Target, a DUF3221 domain-containing protein from Paenibacillus: MGRVYKILDIHVLVIKDLATDDLEEDTNKLIQSNKYSEVYWISGVNLSEINIGDEIDITYDSLETSYPGILTAKKYTKLVDE

Starting antibody Fv: VH: EVQLVESGGGLVQPGGSLRLSCAASGFTVGEYHMSWVRQAPGKGLEWVANIFGYSNAKYYLDSLKGRFTISRDNAKNSLYLQMNSLRAEDTAVYYCARGYEVGKGDPVPWGQGTLVTVSS VL: DIQMTQSPSSLSASVGDRVTITCRASQGIYNDLAWYQQKPGKAPKLLLYAASILQSGVPSRFSGSGSGTDFTLTISSLQPEDFATYYCQQQYDLKYTFGQGTKVEIK

The site included strand residues K6, I7, L8, H11, W41 and I70, the D9–I10 loop, and G44–S48, where a loop ran into a helix. D26–I31 and E64–P68 also contributed. Binder residues carry H: (heavy) or L: (light) and are numbered sequentially along each chain; unprefixed residues are the target's.

All structures and rankings were computed, and none was confirmed by experiment. Each mutant was built on and compared with the reference, the best design up to that point.

## Mutant 1

H:V102->L changed a CDR-H3 valine that packed against I7 and shared a backbone hydrogen bond with it. The mutant ranked level with the reference and was not kept. Leucine preserved both interactions, so its extra carbon apparently added little.

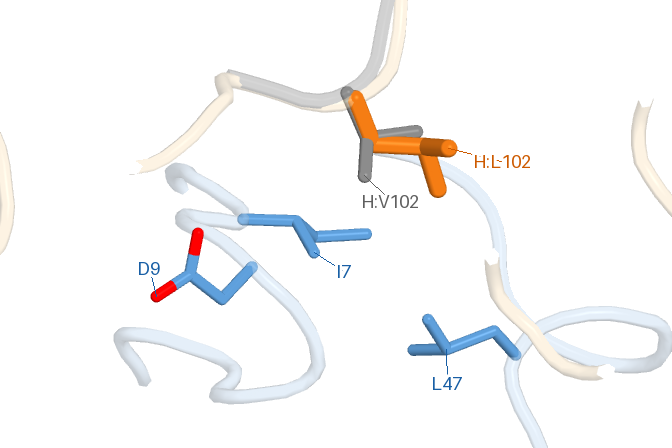
H:V102->L near I7, D9 and L47, with the old side chain gray, the new one orange and target residues blue. In every panel, a dashed line is a polar contact in that particular model; the discussion ignores those that don't recur across predictions.

## Mutant 2

L:Y30->N, L:Y92->W, L:D93->E and L:Y96->F were combined. L:Y30 had rested on G44 and V45, L:Y92 on G44, and L:D93 had grazed H11. L:Y96 had hydrogen-bonded to D9 and H11. The set ranked worse and gave no reliable binding pose. Losing the L:Y96 hydroxyl may have mattered, but no mutation was tested alone.

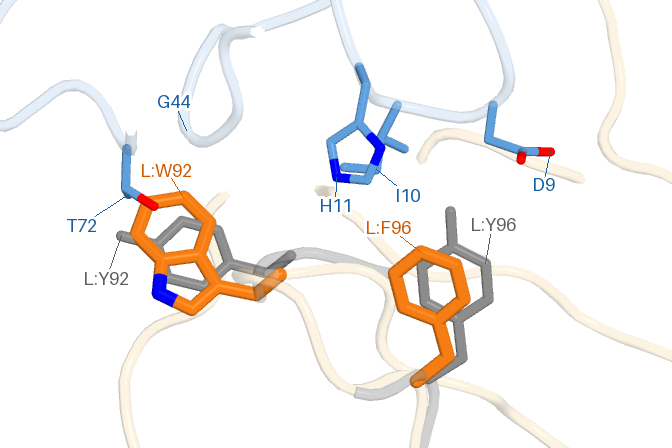
L:Y96->F and L:Y92->W with D9, I10, H11 and G44.

## Mutant 3

This mutant carried H:G53->P, H:Y59->W, H:E101->A and L:Y96->M. The original residues had supplied a backbone hydrogen bond to W41, a hydrogen bond to E64, a salt bridge to K6, and hydrogen bonds to D9 and H11, respectively. It ranked far worse, and its placement was uncertain. Removing so many polar partners was a plausible cause.

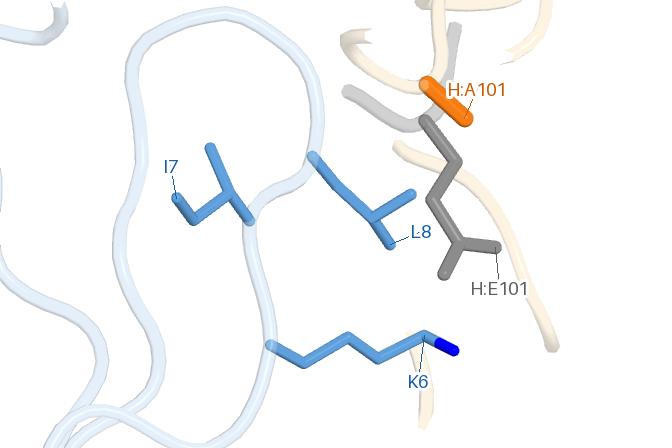
H:E101->A beside K6, I7 and L8.

## Mutant 4

H:Y32->E, H:G53->F and H:Y54->L were made together. H:Y32 had brushed L8, the H:G53 backbone had bonded to W41, and H:Y54 had lain against K6, T27, N28 and I31. The result ranked worse, with no dependable pose. Crowding at H:53 or loss of the broad ring at H:54 could have contributed.

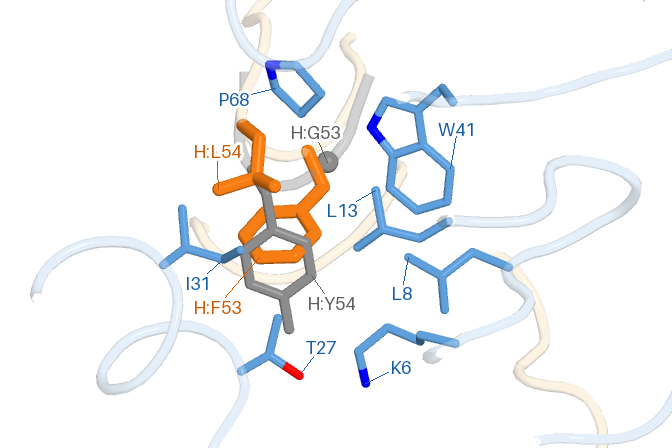
H:Y54->L and H:G53->F among K6, T27, I31 and W41.

## Mutant 5

L:N31->D replaced a CDR-L1 asparagine hydrogen-bonded to N46. It ranked better and became the reference. The aspartate packed against N46 and L47 and hydrogen-bonded to S48 and the backbone of L47 and S48. The first turn of a helix exposes backbone NH groups, and a carboxylate probably suited them better than an amide did.

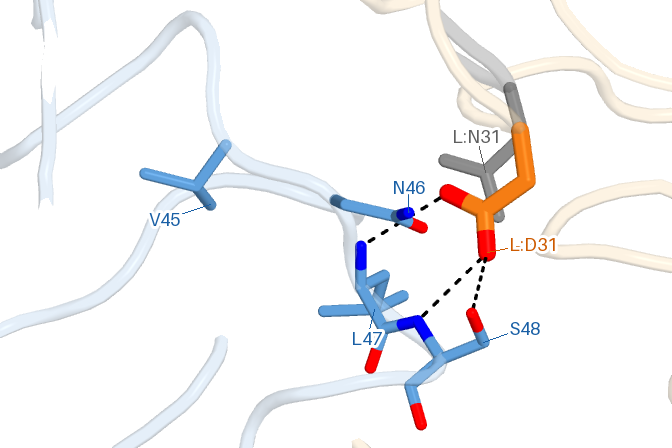
L:N31->D next to N46, L47 and S48.

## Mutant 6

H:E101->G removed the CDR-H3 glutamate that lay along K6 and L8 and formed the salt bridge with K6. This single mutation ranked far worse, leaving no trustworthy pose. Together with mutant 3, it suggested that the side chain was an anchor, although glycine may also have loosened the loop.

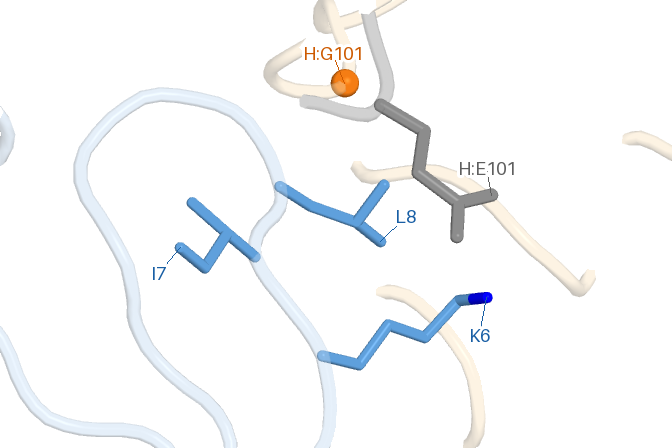
H:E101->G with K6, I7 and L8.

## Mutant 7

L:D32->N altered an aspartate packed against I10. The mutant ranked better and took over as the reference. Asparagine stayed against I10 and added a hydrogen bond to the V45 backbone. Its amide can donate to a carbonyl, which a carboxylate cannot, and a neutral group was probably easier to accommodate beside isoleucine.

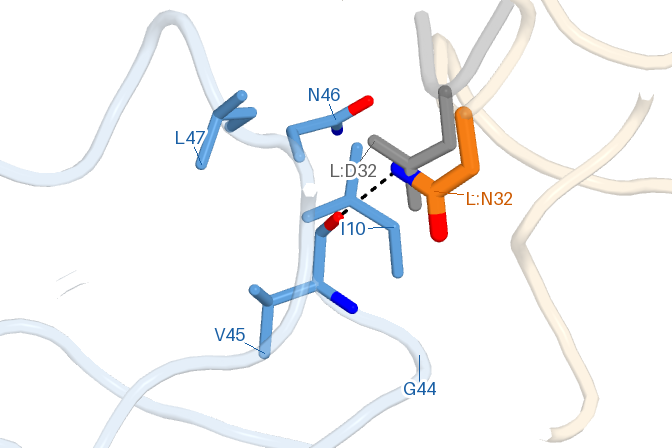
L:D32->N near I10, G44 and V45.

## Mutant 8

L:D31->G, L:Y92->W and L:L94->F changed residues that had contacted N46–S48, G44 and I70, respectively. The combination ranked far worse. Tryptophan remained on G44 and phenylalanine reached H11, S43 and I70, but glycine only skimmed N46. The lost hydrogen bonds at the helix were the likeliest cause given mutant 5, though the larger rings may have shared the blame.

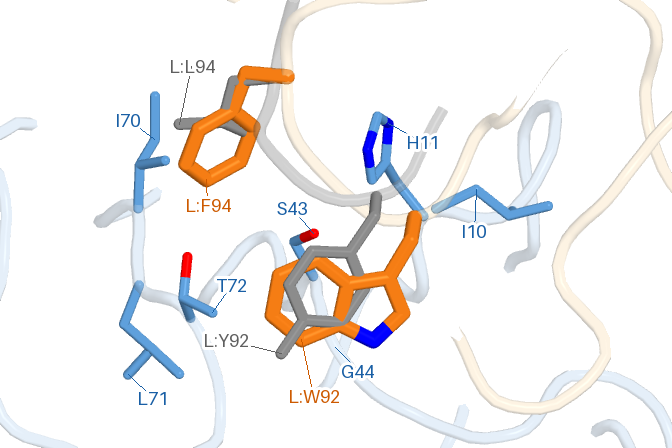
L:L94->F and L:Y92->W with H11, S43, G44 and I70.

## Mutant 9

H:H33->F replaced a CDR-H1 histidine that packed against L8, D9, H11 and W41 and hydrogen-bonded to H11. The ranking was essentially unchanged, and the reference stayed. Phenylalanine still met L8, H11 and W41, suggesting that ring packing could do without the hydrogen bond.

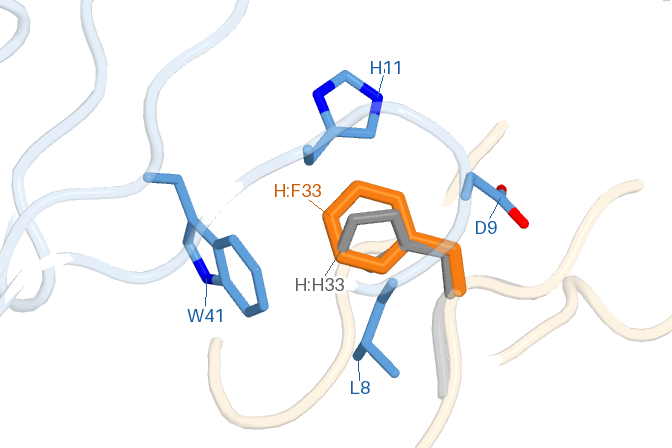
H:H33->F among L8, D9, H11 and W41.

## Mutant 10

H:Y100->N changed a CDR-H3 tyrosine that leaned on D9 and hydrogen-bonded to it through the backbone. It ranked about even and was set aside. Asparagine lost the packing but retained the bonds, so the main chain seemed to do most of the work here.

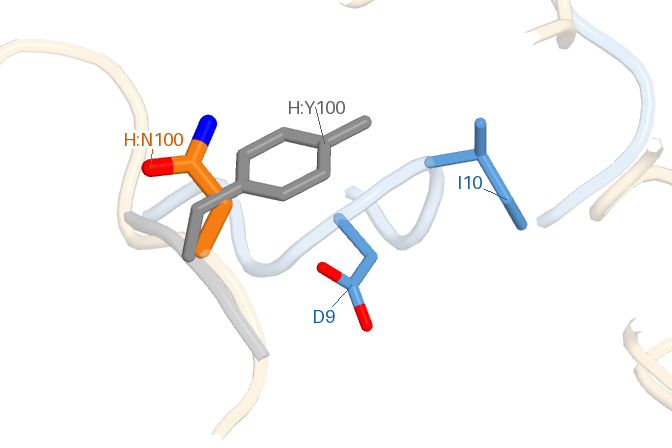
H:Y100->N beside D9 and I10.

## Mutant 11

H:A57->T, H:K58->T and L:Y30->L came together. H:A57 had touched I70, H:K58 had made no lasting contact, and L:Y30 had covered G44–N46. The trio ranked better and was carried forward. H:T57 still met I70, H:T58 stayed clear of the target, and L:L30 covered G44 and V45. These contacts did not explain the gain, and no mutation could be singled out.

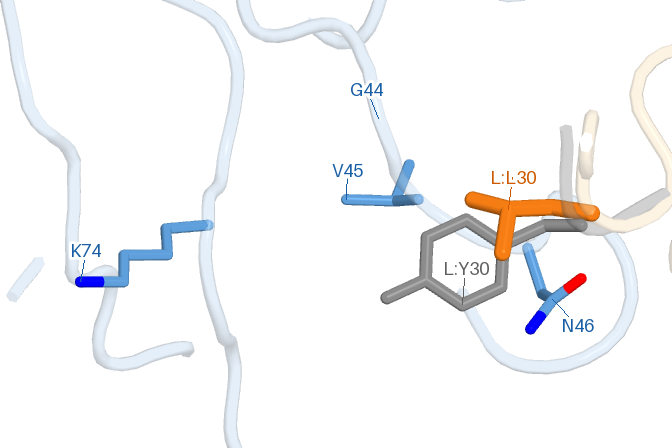
L:Y30->L over G44, V45 and N46.

## Mutant 12

H:V102->Y revisited the valine that packed and paired backbones with I7. Tyrosine ranked worse, even though it kept those interactions and also reached L47. Since leucine had been tolerated, the position may have had room for an aliphatic side chain but not a large ring with a hydroxyl.

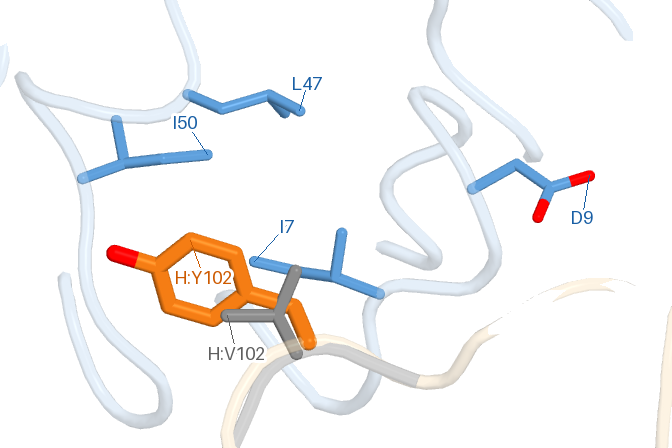
H:V102->Y near I7, L47 and I50.

## Mutant 13

L:Q91->K replaced a CDR-L3 glutamine resting against I10. The mutant ranked worse. Lysine held on to I10 and formed a salt bridge with D9, but D9 already had partners in H:Y100 and L:Y96. Stripping water from a charge so close to I10 may have cost more than the bridge returned.

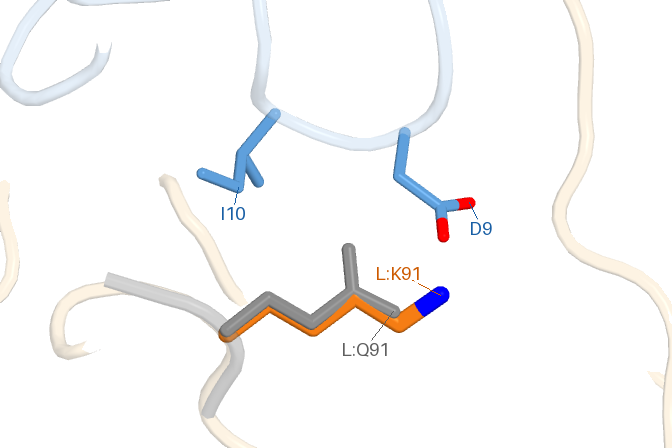
L:Q91->K with D9 and I10.

## Mutant 14

H:H33->F was combined with H:S55->I and H:G105->S. The histidine had contacted L8, D9, H11 and W41, while the other two had no steady partners. The mutant ranked much like the reference and was not adopted. H:F33 packed against D9 and H11, H:I55 reached I70, and H:S105 remained unengaged. The added hydrophobic contact was evidently not enough in this combination.

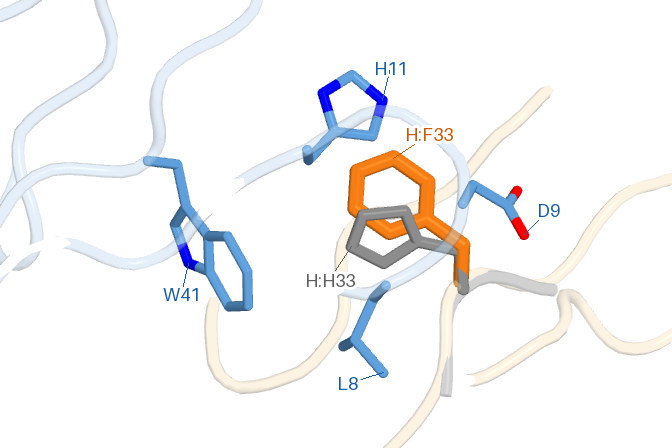
H:H33->F alongside L8, D9, H11 and W41.

## Mutant 15

H:G30->N added a side chain at a CDR-H1 position with no consistent target contact. The ranking hardly moved, and the mutation was not retained. Asparagine merely brushed N28, probably too lightly to matter.

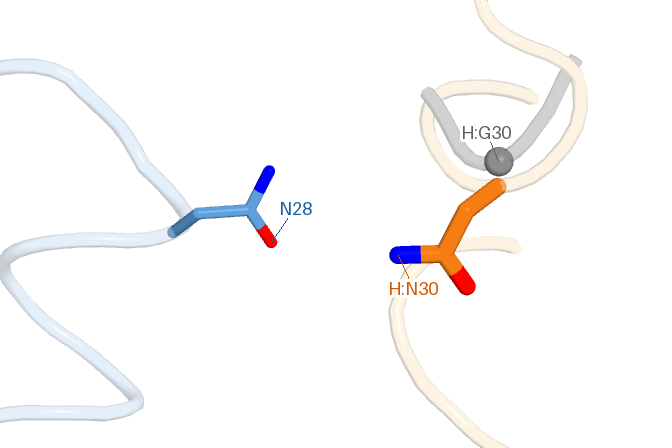
H:G30->N near N28.

## Mutant 16

This mutant joined H:Y32->F, H:Y59->A, H:Y100->F and L:N32->I. H:Y32 had grazed L8, H:Y59 had grazed E64 and I70, H:Y100 had engaged D9, and L:N32 had touched I10 and bonded to the V45 backbone. It ranked far worse.

H:F32 packed against L8, H:A59 lost contact, and H:F100 kept its backbone bonds while reaching I10. L:I32 met I10 and G44 but could not bond to V45, and H:H33 lost its hold on H11. Trading polar contacts for hydrophobic ones probably hurt, though the mutations were not separated.

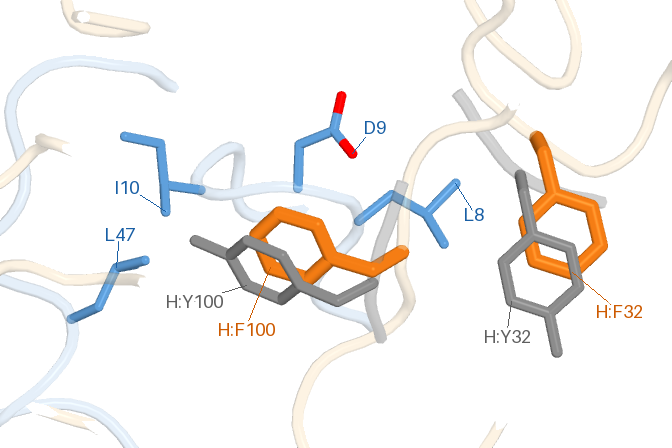
H:Y100->F and H:Y32->F with L8, D9 and I10.

## Mutant 17

H:H33->F and H:S55->I were paired with H:G53->A and L:L94->N. H:H33 had contacted L8, D9, H11 and W41, H:S55 had lacked a partner, H:G53 had skimmed W41, and L:L94 had packed against I10 and H11. This set ranked better and became the reference.

H:F33 lay against L8, H11 and W41, H:I55 met I70, and H:A53 lightly touched L8 and W41. H:F52 gained packing with W41 and I70. L:N94 hydrogen-bonded to H11, perhaps replacing the bond given up at H:33. Comparison with mutant 14 pointed toward H:A53 or L:N94, but neither was isolated.

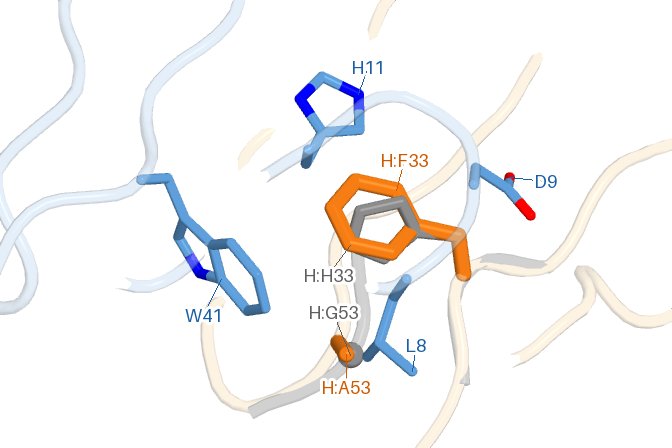
H:H33->F and H:G53->A near L8, H11 and W41.

## Mutant 18

H:I55->F enlarged the CDR-H2 isoleucine that rested on I70. It ranked worse. The ring contacted I31, W41, Y67 and P68 instead, and H:F52 also lost its packing with I70. The bulkier residue may have shifted the loop away from a better fit.

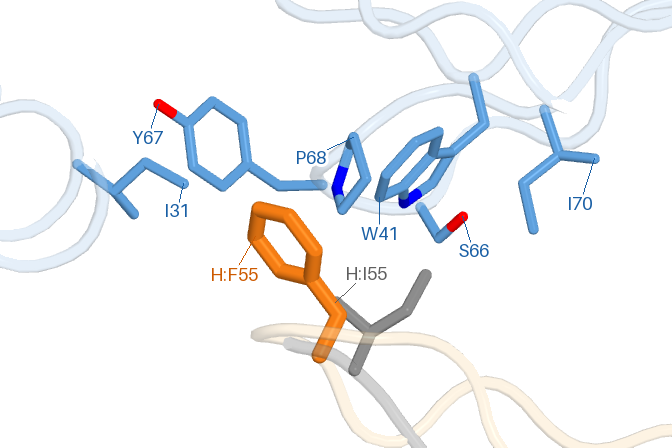
H:I55->F among I31, W41, Y67, P68 and I70.

## The final design and what the target favored

Mutant 17 was the best design overall. It ranked far better than the start and had a confidently predicted interface. It carried H:H33->F, H:G53->A, H:S55->I, H:A57->T, H:K58->T, L:Y30->L, L:N31->D, L:D32->N and L:L94->N.

Final sequence: VH: EVQLVESGGGLVQPGGSLRLSCAASGFTVGEYFMSWVRQAPGKGLEWVANIFAYINTTYYLDSLKGRFTISRDNAKNSLYLQMNSLRAEDTAVYYCARGYEVGKGDPVPWGQGTLVTVSS VL: DIQMTQSPSSLSASVGDRVTITCRASQGILDNLAWYQQKPGKAPKLLLYAASILQSGVPSRFSGSGSGTDFTLTISSLQPEDFATYYCQQQYDNKYTFGQGTKVEIK

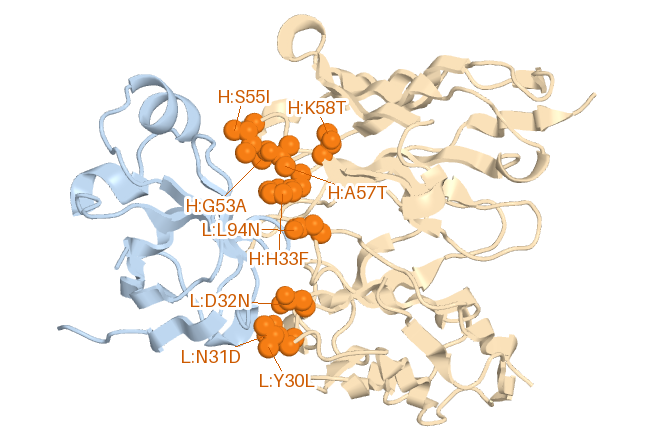
The final complex, with the target pale blue, the binder pale orange and side chains that differ from the start as orange spheres.

The predictions most clearly favored well-matched polar side chains: glutamate at H:101 facing K6, aspartate at L:31 facing the helix at L47 and S48, and asparagine at L:32 facing the V45 backbone. CDR-H3 held I7 and D9 through its backbone, tolerating valine or leucine at H:102 and tyrosine or asparagine at H:100.

With support only from combined mutations or modelled contacts, the predictions also favored hydrogen-bonding groups at L:94 and L:96 for H11 and D9, and rings at H:33, H:52 and H:54 around W41. Moderately sized side chains covered I70 from H:55 and H:57, and G44 and V45 from L:30.

The predictions argued against removing the H:101 side chain, placing large rings at H:102 or H:55, and putting lysine at L:91. Extra contacts often failed to improve the ranking, especially when established hydrogen bonds were lost along the way.